User: A methionine juts from a helix of this Bacillaceae thioredoxin, in the patch facing a 73-residue minibinder.

The target is: MQEIDNKSAGHELEEQNIGLTYIHTPFCGTCHLARKMLTTIEVMYNRELFKECNASLHPDLMKTYQIKSVPCLLVTHHGEIVEKIYAFHSVPFMYDKLSEYVKK

The starting binder is: GKLKKKVEKKQKEFKGKKAEKAFKLLAAILLDMLEKGEEDEEALEKMLDDFVELFKKLPPEKAEKAVKAFFGI

Predicted structure:
């Protein structure tokens, strides 16, 4: 899972048709499990799907998208919010939720 | 206990199915974690239920990969 570029984070999101950005902090206890769920989904699709974003390093991005807490999976379409997912219940839950955004 | 009995029940459901190998790998990992006290039994039961649901959605080769990816093996 690759970190979002510090210099062009907003531009990168605006260029993506569908953006999937995993938002976390290093000291978030529940973020470890959420990350494991997302990396498992990348293995299931056999490709990289997510960018990651350390919220402490991107305060402007957190303000722009009104990120309330971590972990969060931010879904965008050309930089516009489609969904903010805060509930990482299970791999099958996340797999189903992401199925409409991930090309088979 | 509860985890071991649940594993035995689910194993019967996977016998002869394409995902049986992935299920056996998952079961071995969860029972080892229980024995070592790495997670409480209730959390391990939830993990079992979650992966069993996932196996119904996946081709067998992806099921085994998903278990390996989640548990870091």
């Amino acid at each position: 899972m690759q970190e979002i570029d510090n210099k062009s984070a907003g531009h990168e999101l605006e260029e993506q048709n569908i953006g999937l950005t995993y938002i976390h902090t290093p000291f978030c206890g529940t973020c470890h499990l959420a990350r494991k769920m997302l990396t498992t989904i990348e293995v299931m699709y056999n490709r990289e799907l997510f960018k990651e974003c350390n919220a402490s390093l991107h305060p402007d991005l957190m303000k722009t998208y009104q990120i309330k807490s971590v972990p969060c999976l931010l879904v965008t379409h050309h930089g516009e919010i489609v969904e903010k997912i805060y509930a990482f219940h299970s791999v099958p839950f996340m797999y189903d939720k992401l199925s409409e955004y991930v090309k088979k | 206990g509860k985890l071991k009995k649940k594993v035995e029940k689910k194993q019967k459901e996977f016998k002869g199915k394409k995902a049986e190998k992935a299920f056996k790998l998952l079961a071995a990992i969860l029972l080892d974690m229980l024995e070592k006290g790495e997670e409480d039994e209730e959390a391990l039961e939830k993990m079992l239920d979650d992966f069993v649901e996932l196996f119904k959605k996946l081709p067998p080769e992806k099921a085994e990969k998903a278990v390996k990816a989640f548990f870091g093996i």

How do they meet?

Advisor: Every structure and binding outcome here is computed, with nothing measured. The binder's third helix lies against target Met44, His89, Ser90, Val91, Pro92 and Asp96, and the following loop reaches Tyr95. Its fourth helix covers target Leu33, Lys36, Thr40, Val43 and Met44. Each design makes swaps in the binder and is compared with the parent sequence, meaning the best so far.

User: Would D50S, L54M, K65V and A69D together change how the binder holds the target?

Advisor: Yes, predicted binding is weaker. Binder Leu54 rests on target Met44, Val91 and Pro92 in the parent, and Ala69 on Thr40 and Val43. The design has no reliable pose. Burying aspartate's charge may be costly, but the swaps cannot be separated.

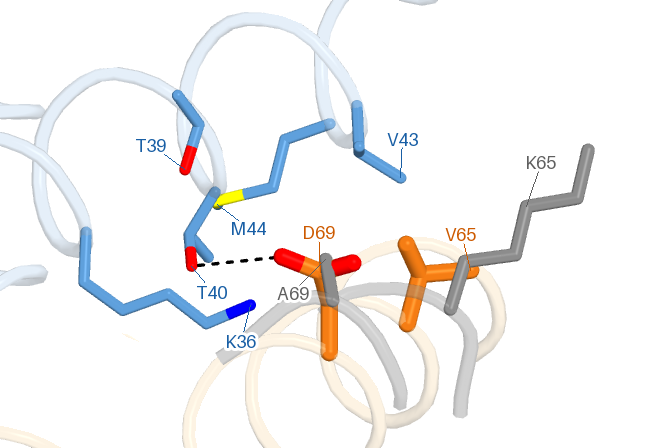
A69D and K65V near target Thr40, Val43 and Met44, with old side chains gray, new ones orange and target residues blue. These views use one predicted model apiece and draw its polar contacts as dashes; the text goes by what most predictions agree on, which may be fewer bonds.

User: How does A69G alter recognition?

Advisor: Predicted recognition worsens greatly. Glycine removes the methyl group that binder Ala69 sets against target Thr40 and Val43, and no clear complex emerges. Lost packing and a more flexible fourth helix could both contribute.

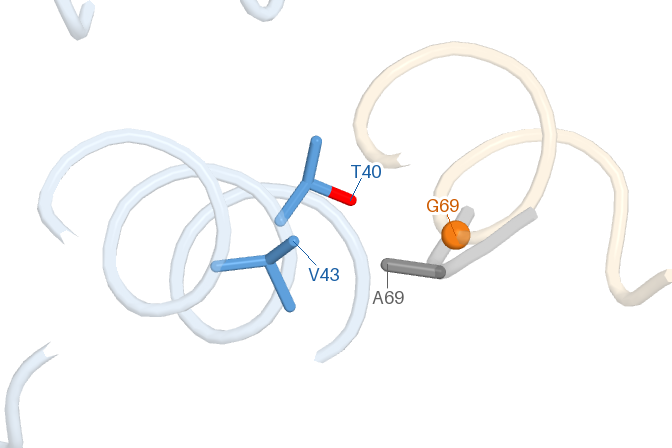
A69G beside target Thr40 and Val43.

User: Should a design with E53Y, K65T, A66N and F70L bind worse than the parent sequence?

Advisor: Yes, far worse in the prediction, with its placement uncertain. Binder Phe70 spans target Leu33, Lys36 and Val91, a space leucine may underfill. Asparagine also brings a polar group to where Ala66 meets target Met44.

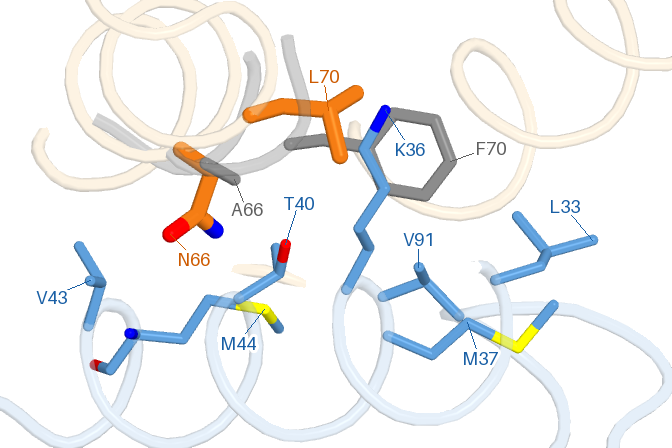
F70L and A66N near target Leu33, Met44 and Val91, with the variant laid onto the parent's pose.

User: Can E53D, L54V and F70E be regarded as beneficial?

Advisor: No, they are predicted to be highly detrimental, leaving no dependable pose. Binder positions 53 and 54 both shorten beside target Pro92, while a charge replaces the ring against target Leu33 and Val91. Those nonpolar neighbours offer a carboxylate little.

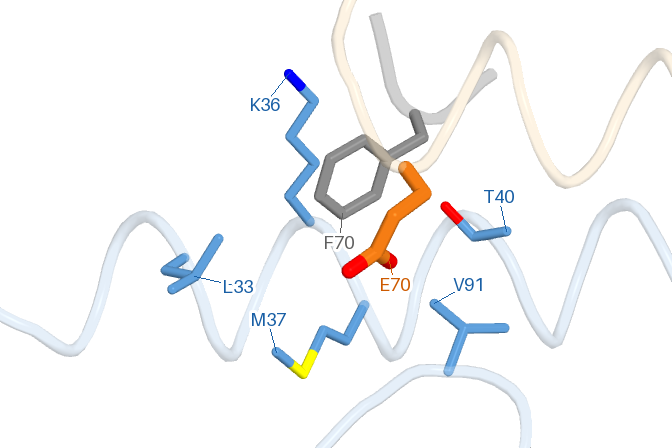
F70E among target Leu33, Lys36 and Val91.

User: Do K15R, E20R and A66G make binding tighter or looser?

Advisor: Tighter, as modelled, and this becomes the parent sequence. Neither arginine contacts the target steadily, and binder Gly66 only grazes target Thr40 and Met44. Binder Lys62 trades its hydrogen bond to the Met44 backbone for one to target Tyr95, Lys65 gains one to the target's Val43 backbone, and Leu58 leaves Met44. Glycine may let the helix settle differently, though the arginines could matter too.

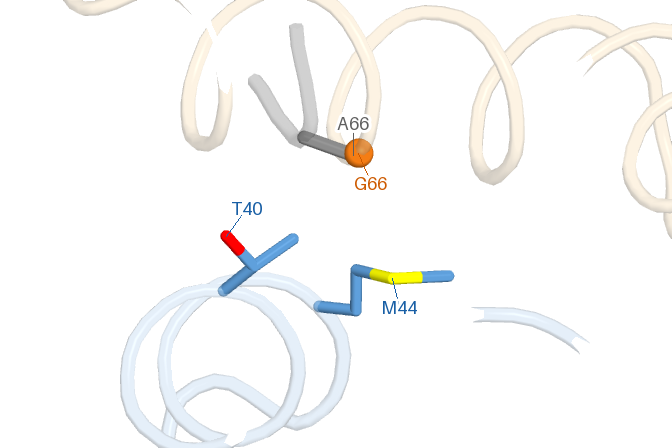
A66G beside target Thr40 and Met44.

User: Would a design with L54T, K57L, K62I and F70L outcompete this parent?

Advisor: No, it is expected to lose badly, and its pose is unresolved. Leucine and isoleucine cannot reproduce binder Lys57's salt bridge to target Asp96 or Lys62's hydrogen bond to Tyr95. The nonpolar side chains at binder 54 and 70 also shrink, so blame cannot be assigned.

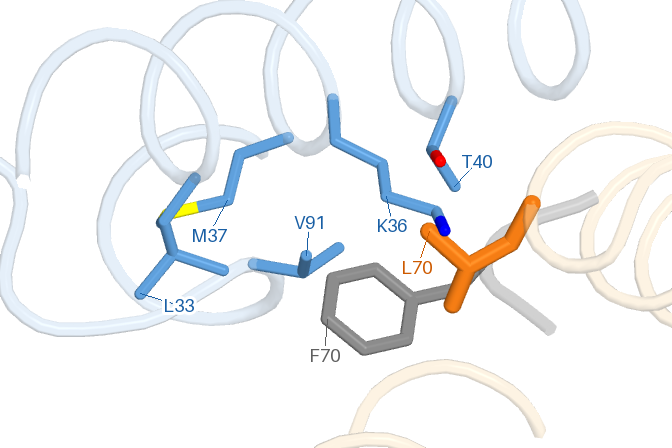
F70L among target Leu33, Lys36 and Val91.

User: Would D50M, E53K, L54A and A69S make any difference to binding?

Advisor: Yes, it is computed to be much weaker, with no settled complex. Binder Asp50, Glu53 and Leu54 all surround target Pro92, and all change at once. Alanine probably leaves a gap toward target Met44, while serine puts a hydroxyl into the contact with Thr40 and Val43.

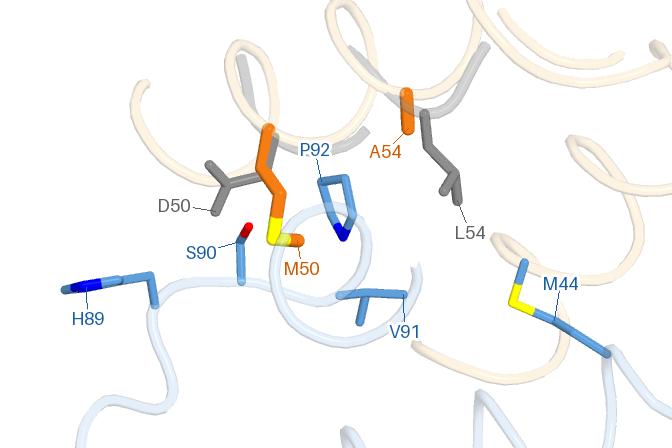
D50M and L54A near target Met44, Ser90 and Pro92, with the variant superposed on the parent's pose.

User: What do K46M, D50N, E53Q and K65R do to recognition?

Advisor: It deteriorates sharply in the prediction, which finds no trustworthy pose. Methionine cannot make binder Lys46's hydrogen bond to the target's His89 backbone, and arginine may not match Lys65's bond to the Val43 backbone. Two acids beside target Pro92 also become neutral.

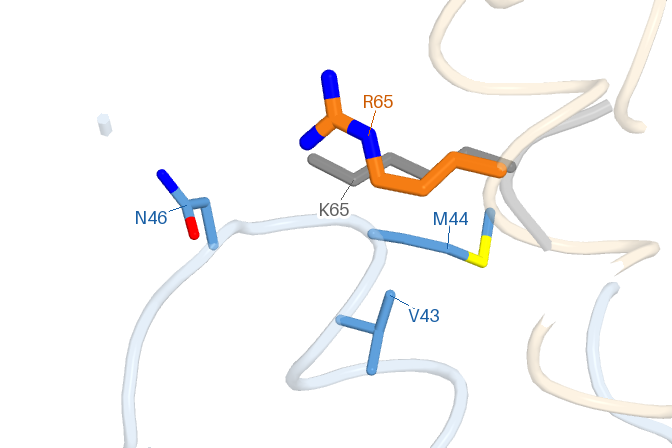
K65R near target Val43, Met44 and Asn46.

User: Should we expect D50E, L54I, A69L and F70A to bind worse than the parent?

Advisor: Yes, predicted binding is far worse, and the docking is uncertain. Leucine may crowd target Thr40 and Val43, while alanine vacates the space that binder Phe70 fills by target Leu33 and Val91. Bulk on one residue presumably cannot replace bulk on its neighbour, since they point different ways.

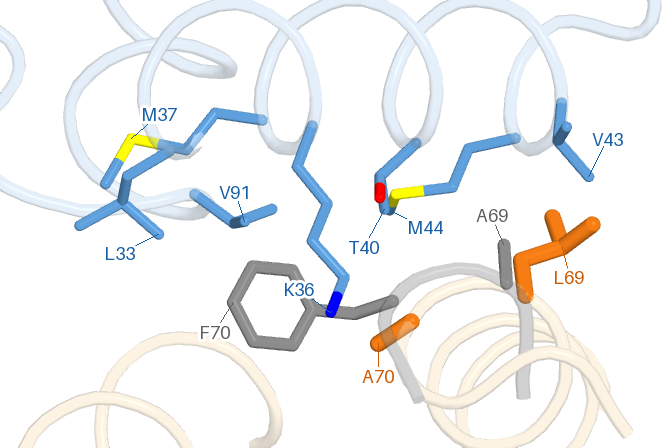
F70A and A69L near target Leu33, Thr40, Val43 and Val91, with the variant placed on the parent's pose.

User: Is A69V alone beneficial for engaging the target?

Advisor: No, it is modelled as very harmful, with no convincing pose. Valine is branched and less suited to helices than alanine. Since glycine also fares poorly, target Thr40 and Val43 seem to leave room for a methyl group and little more.

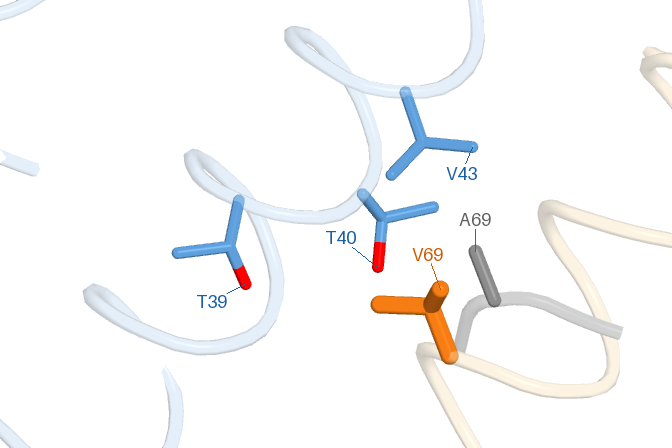
A69V beside target Thr39, Thr40 and Val43.

User: With L58F, K62Q and K65R, is the grip tighter or looser?

Advisor: Much looser, by prediction. Binder Phe58 reaches target Met44 as well as Tyr95, and binder Leu54 and Lys57 now meet Tyr95 too. But the hydrogen bonds from binder 62 and 65 disappear, Lys46 loses target His89, Asp50 leaves Ser90 and Glu53 leaves Pro92. The binder appears to shift toward Tyr95 at the expense of the opposite edge.

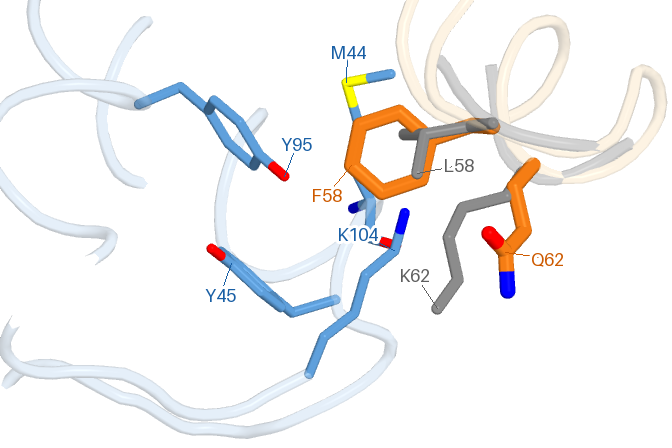
L58F and K62Q near target Met44, Tyr45 and Tyr95, with the old binder laid onto the new pose.

User: Could D50Q, F51Y, L54A and A69G outcompete the parent?

Advisor: No, this design is predicted to fall far behind and lacks a clear pose. It repeats A69G, damaging on its own earlier, and trims binder Leu54 away from target Met44 and Pro92. Any effect of tyrosine, where binder Phe51 skims target Val91, is masked.

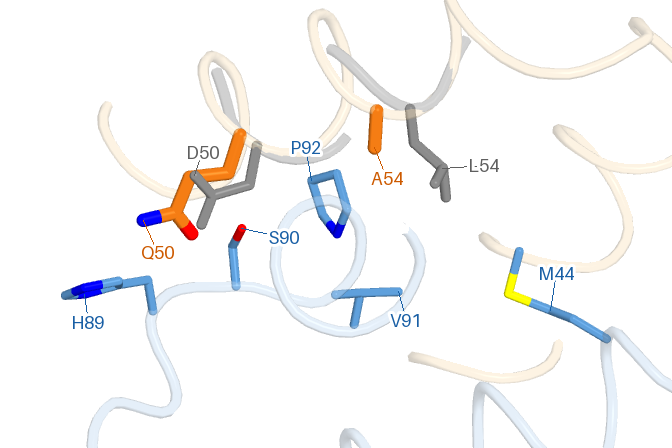
D50Q and L54A near target Met44, Ser90 and Pro92, with the variant overlaid on the parent's pose.

User: Would E53A, K62D and G66S leave binding any different?

Advisor: Yes, far weaker as computed, with the arrangement undetermined. Aspartate reverses binder Lys62's charge and is probably too short to reach target Tyr95. Serine adds polar bulk facing target Thr40 and Met44, and alanine offers Pro92 less surface.

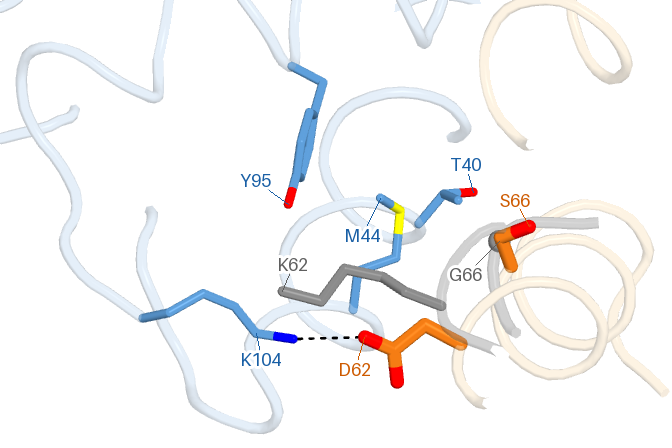
K62D and G66S near target Thr40, Met44 and Tyr95.

User: How do D50N, K57W and L58M affect recognition?

Advisor: Predicted recognition is much poorer, and no pose stands out. A bulky ring replaces binder Lys57's salt bridge to target Asp96, while the binder's contacts with target Ser90, Pro92 and Tyr95 are altered too. No single cause can be identified.

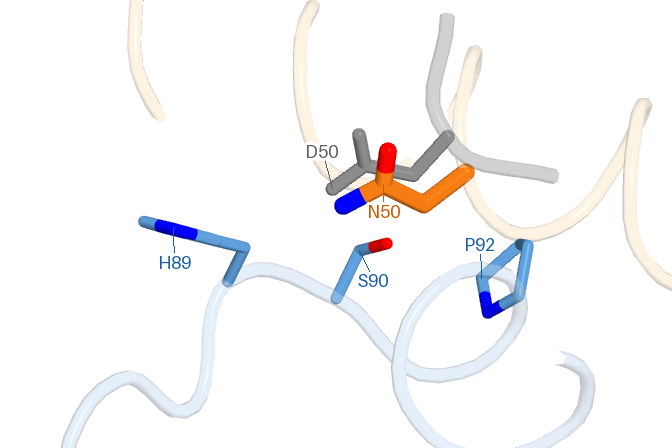
D50N near target His89, Ser90 and Pro92.

User: Should K57M bind worse than the parent sequence?

Advisor: No, it is predicted to bind far better, and it becomes the parent. Binder Met57 gives up the salt bridge but still lies against target Asp96 and adds packing on Pro92. An exposed salt bridge often contributes little because water competes for both charges, so a slender nonpolar chain covering the proline plausibly gains more.

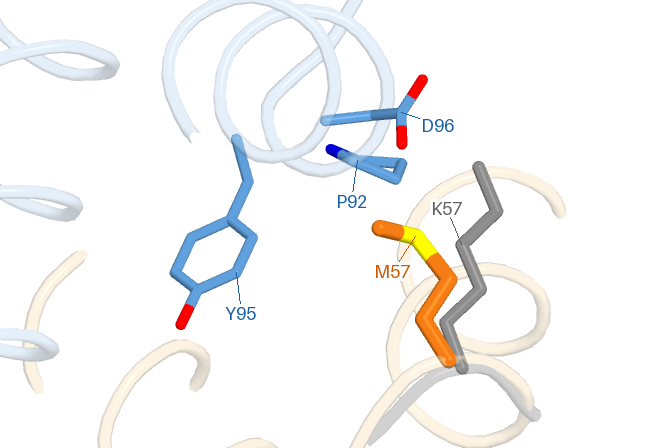
K57M beside target Pro92, Tyr95 and Asp96.

User: Do Q11R, M47Y, L58V and I73V benefit engagement?

Advisor: Yes, the modelled effect is beneficial, and all are carried forward. Binder Val58 touches target Met44 as well as Tyr95, Tyr47 brushes Leu33, and positions 11 and 73 make no lasting contact. Binder Phe51 now packs against target Val91, and Phe70 against Thr40 while losing its backbone hydrogen bond to Lys36. This suggests a snugger fit, though no swap earns individual credit.

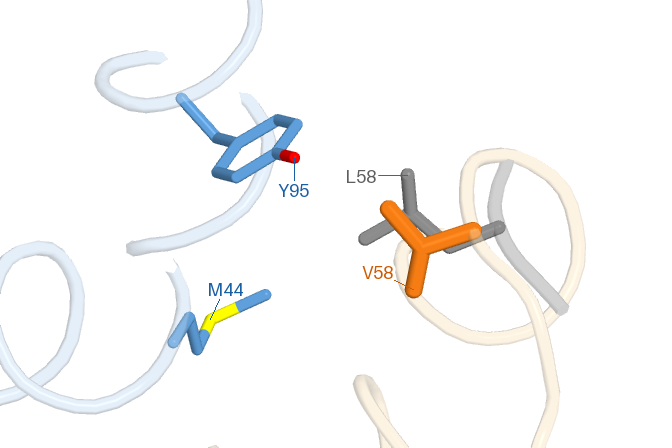
L58V beside target Met44 and Tyr95.

User: Does M57W bind more tightly or more loosely?

Advisor: More loosely, in the prediction. Tryptophan meets the same target residues that methionine does in this parent: Pro92, Tyr95 and Asp96. However, binder Leu54 loses target Val91 and Val58 loses Met44, so the rigid ring may prop its neighbours away.

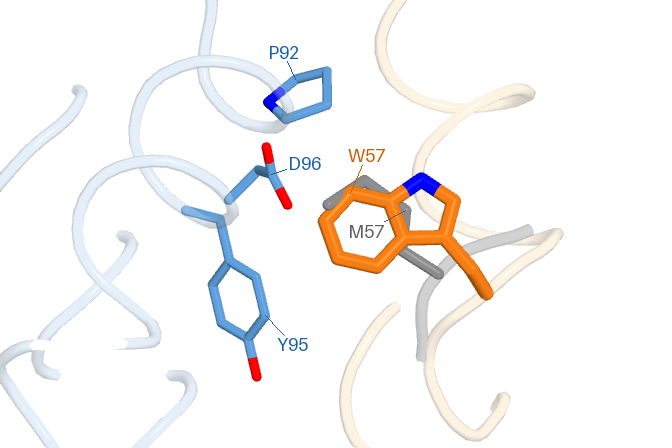
M57W beside target Pro92, Tyr95 and Asp96.

User: Would E53A, M57L and V58Q win a competition with the parent?

Advisor: No, they are expected to lose heavily. Binder Ala53 still meets target Pro92, but Leu57 scarcely reaches it and leaves Tyr95 and Asp96. Binder Gln58 hydrogen bonds to target Tyr95 yet loses Met44, and Leu54 loses Val91. The new bond apparently cannot repay the lost packing.

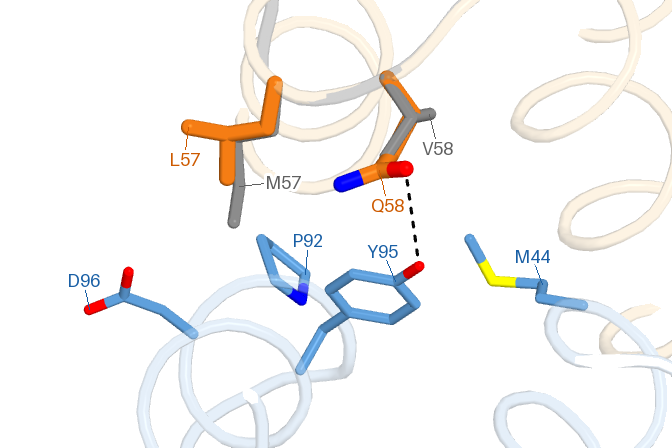
V58Q and M57L near target Met44, Pro92, Tyr95 and Asp96.

User: Would D50E, L54M and K62R change the strength of binding?

Advisor: Yes, predicted binding weakens. Binder Arg62 keeps the hydrogen bond to target Tyr95, adds one to the Met44 backbone and reaches Tyr45, while Glu50 retains Ser90 and Pro92. But binder Met54 holds only Met44, losing Val91, Pro92 and Tyr95. Binder Lys46, Glu53 and Val58 also lose contacts, so gains at the rim seem outweighed by a looser third helix.

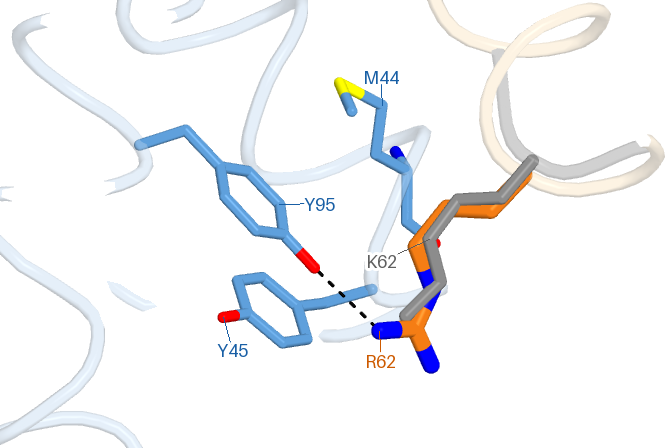
K62R near target Met44, Tyr45 and Tyr95.

User: Which design is best overall?

Advisor: The one carrying Q11R, K15R, E20R, M47Y, K57M, L58V, A66G and I73V. It is predicted to bind far better than the start, with a confidently modelled interface.

Its sequence is: GKLKKKVEKKRKEFRGKKARKAFKLLAAILLDMLEKGEEDEEALEKYLDDFVELFKMVPPEKAEKGVKAFFGV

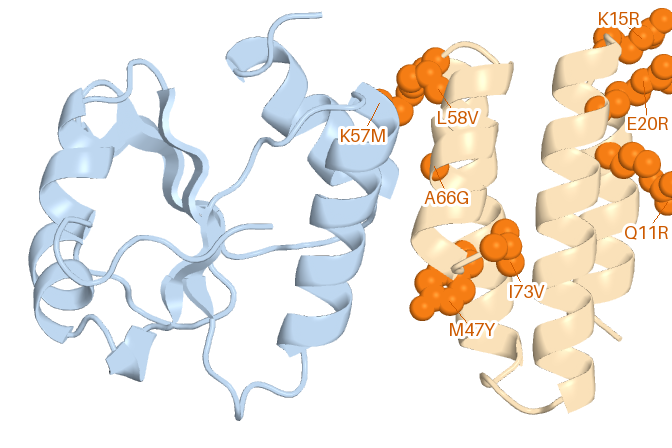
The whole final complex, with the target pale blue, the binder pale orange and side chains that differ from the start as orange spheres.

User: What does this target want from a binder?

Advisor: The predictions favor closely fitted nonpolar side chains. The clearest evidence is for methionine at binder 57, across target Pro92, Tyr95 and Asp96, and alanine at 69, against Thr40 and Val43. Lysine and tryptophan do less well at 57, as do glycine and valine at 69.

Other preferences rest on combined swaps and are less certain. Binder Leu54 bridges target Met44, Val91, Pro92 and Tyr95, helped by Val58 on Met44 and Tyr95 and Phe51 on Val91. Binder Phe70 supplies a large ring against target Leu33, Lys36, Thr40 and Val91, and position 66 seems best kept tiny. At the edges, binder Asp50 and Glu53 flank target Pro92, while Lys46 and Lys62 hydrogen bond to the His89 backbone and Tyr95.

The predictions argue against shrinking binder 54 or 70, putting charge at 69 or 70, and buying a contact at the rim with packing in the centre.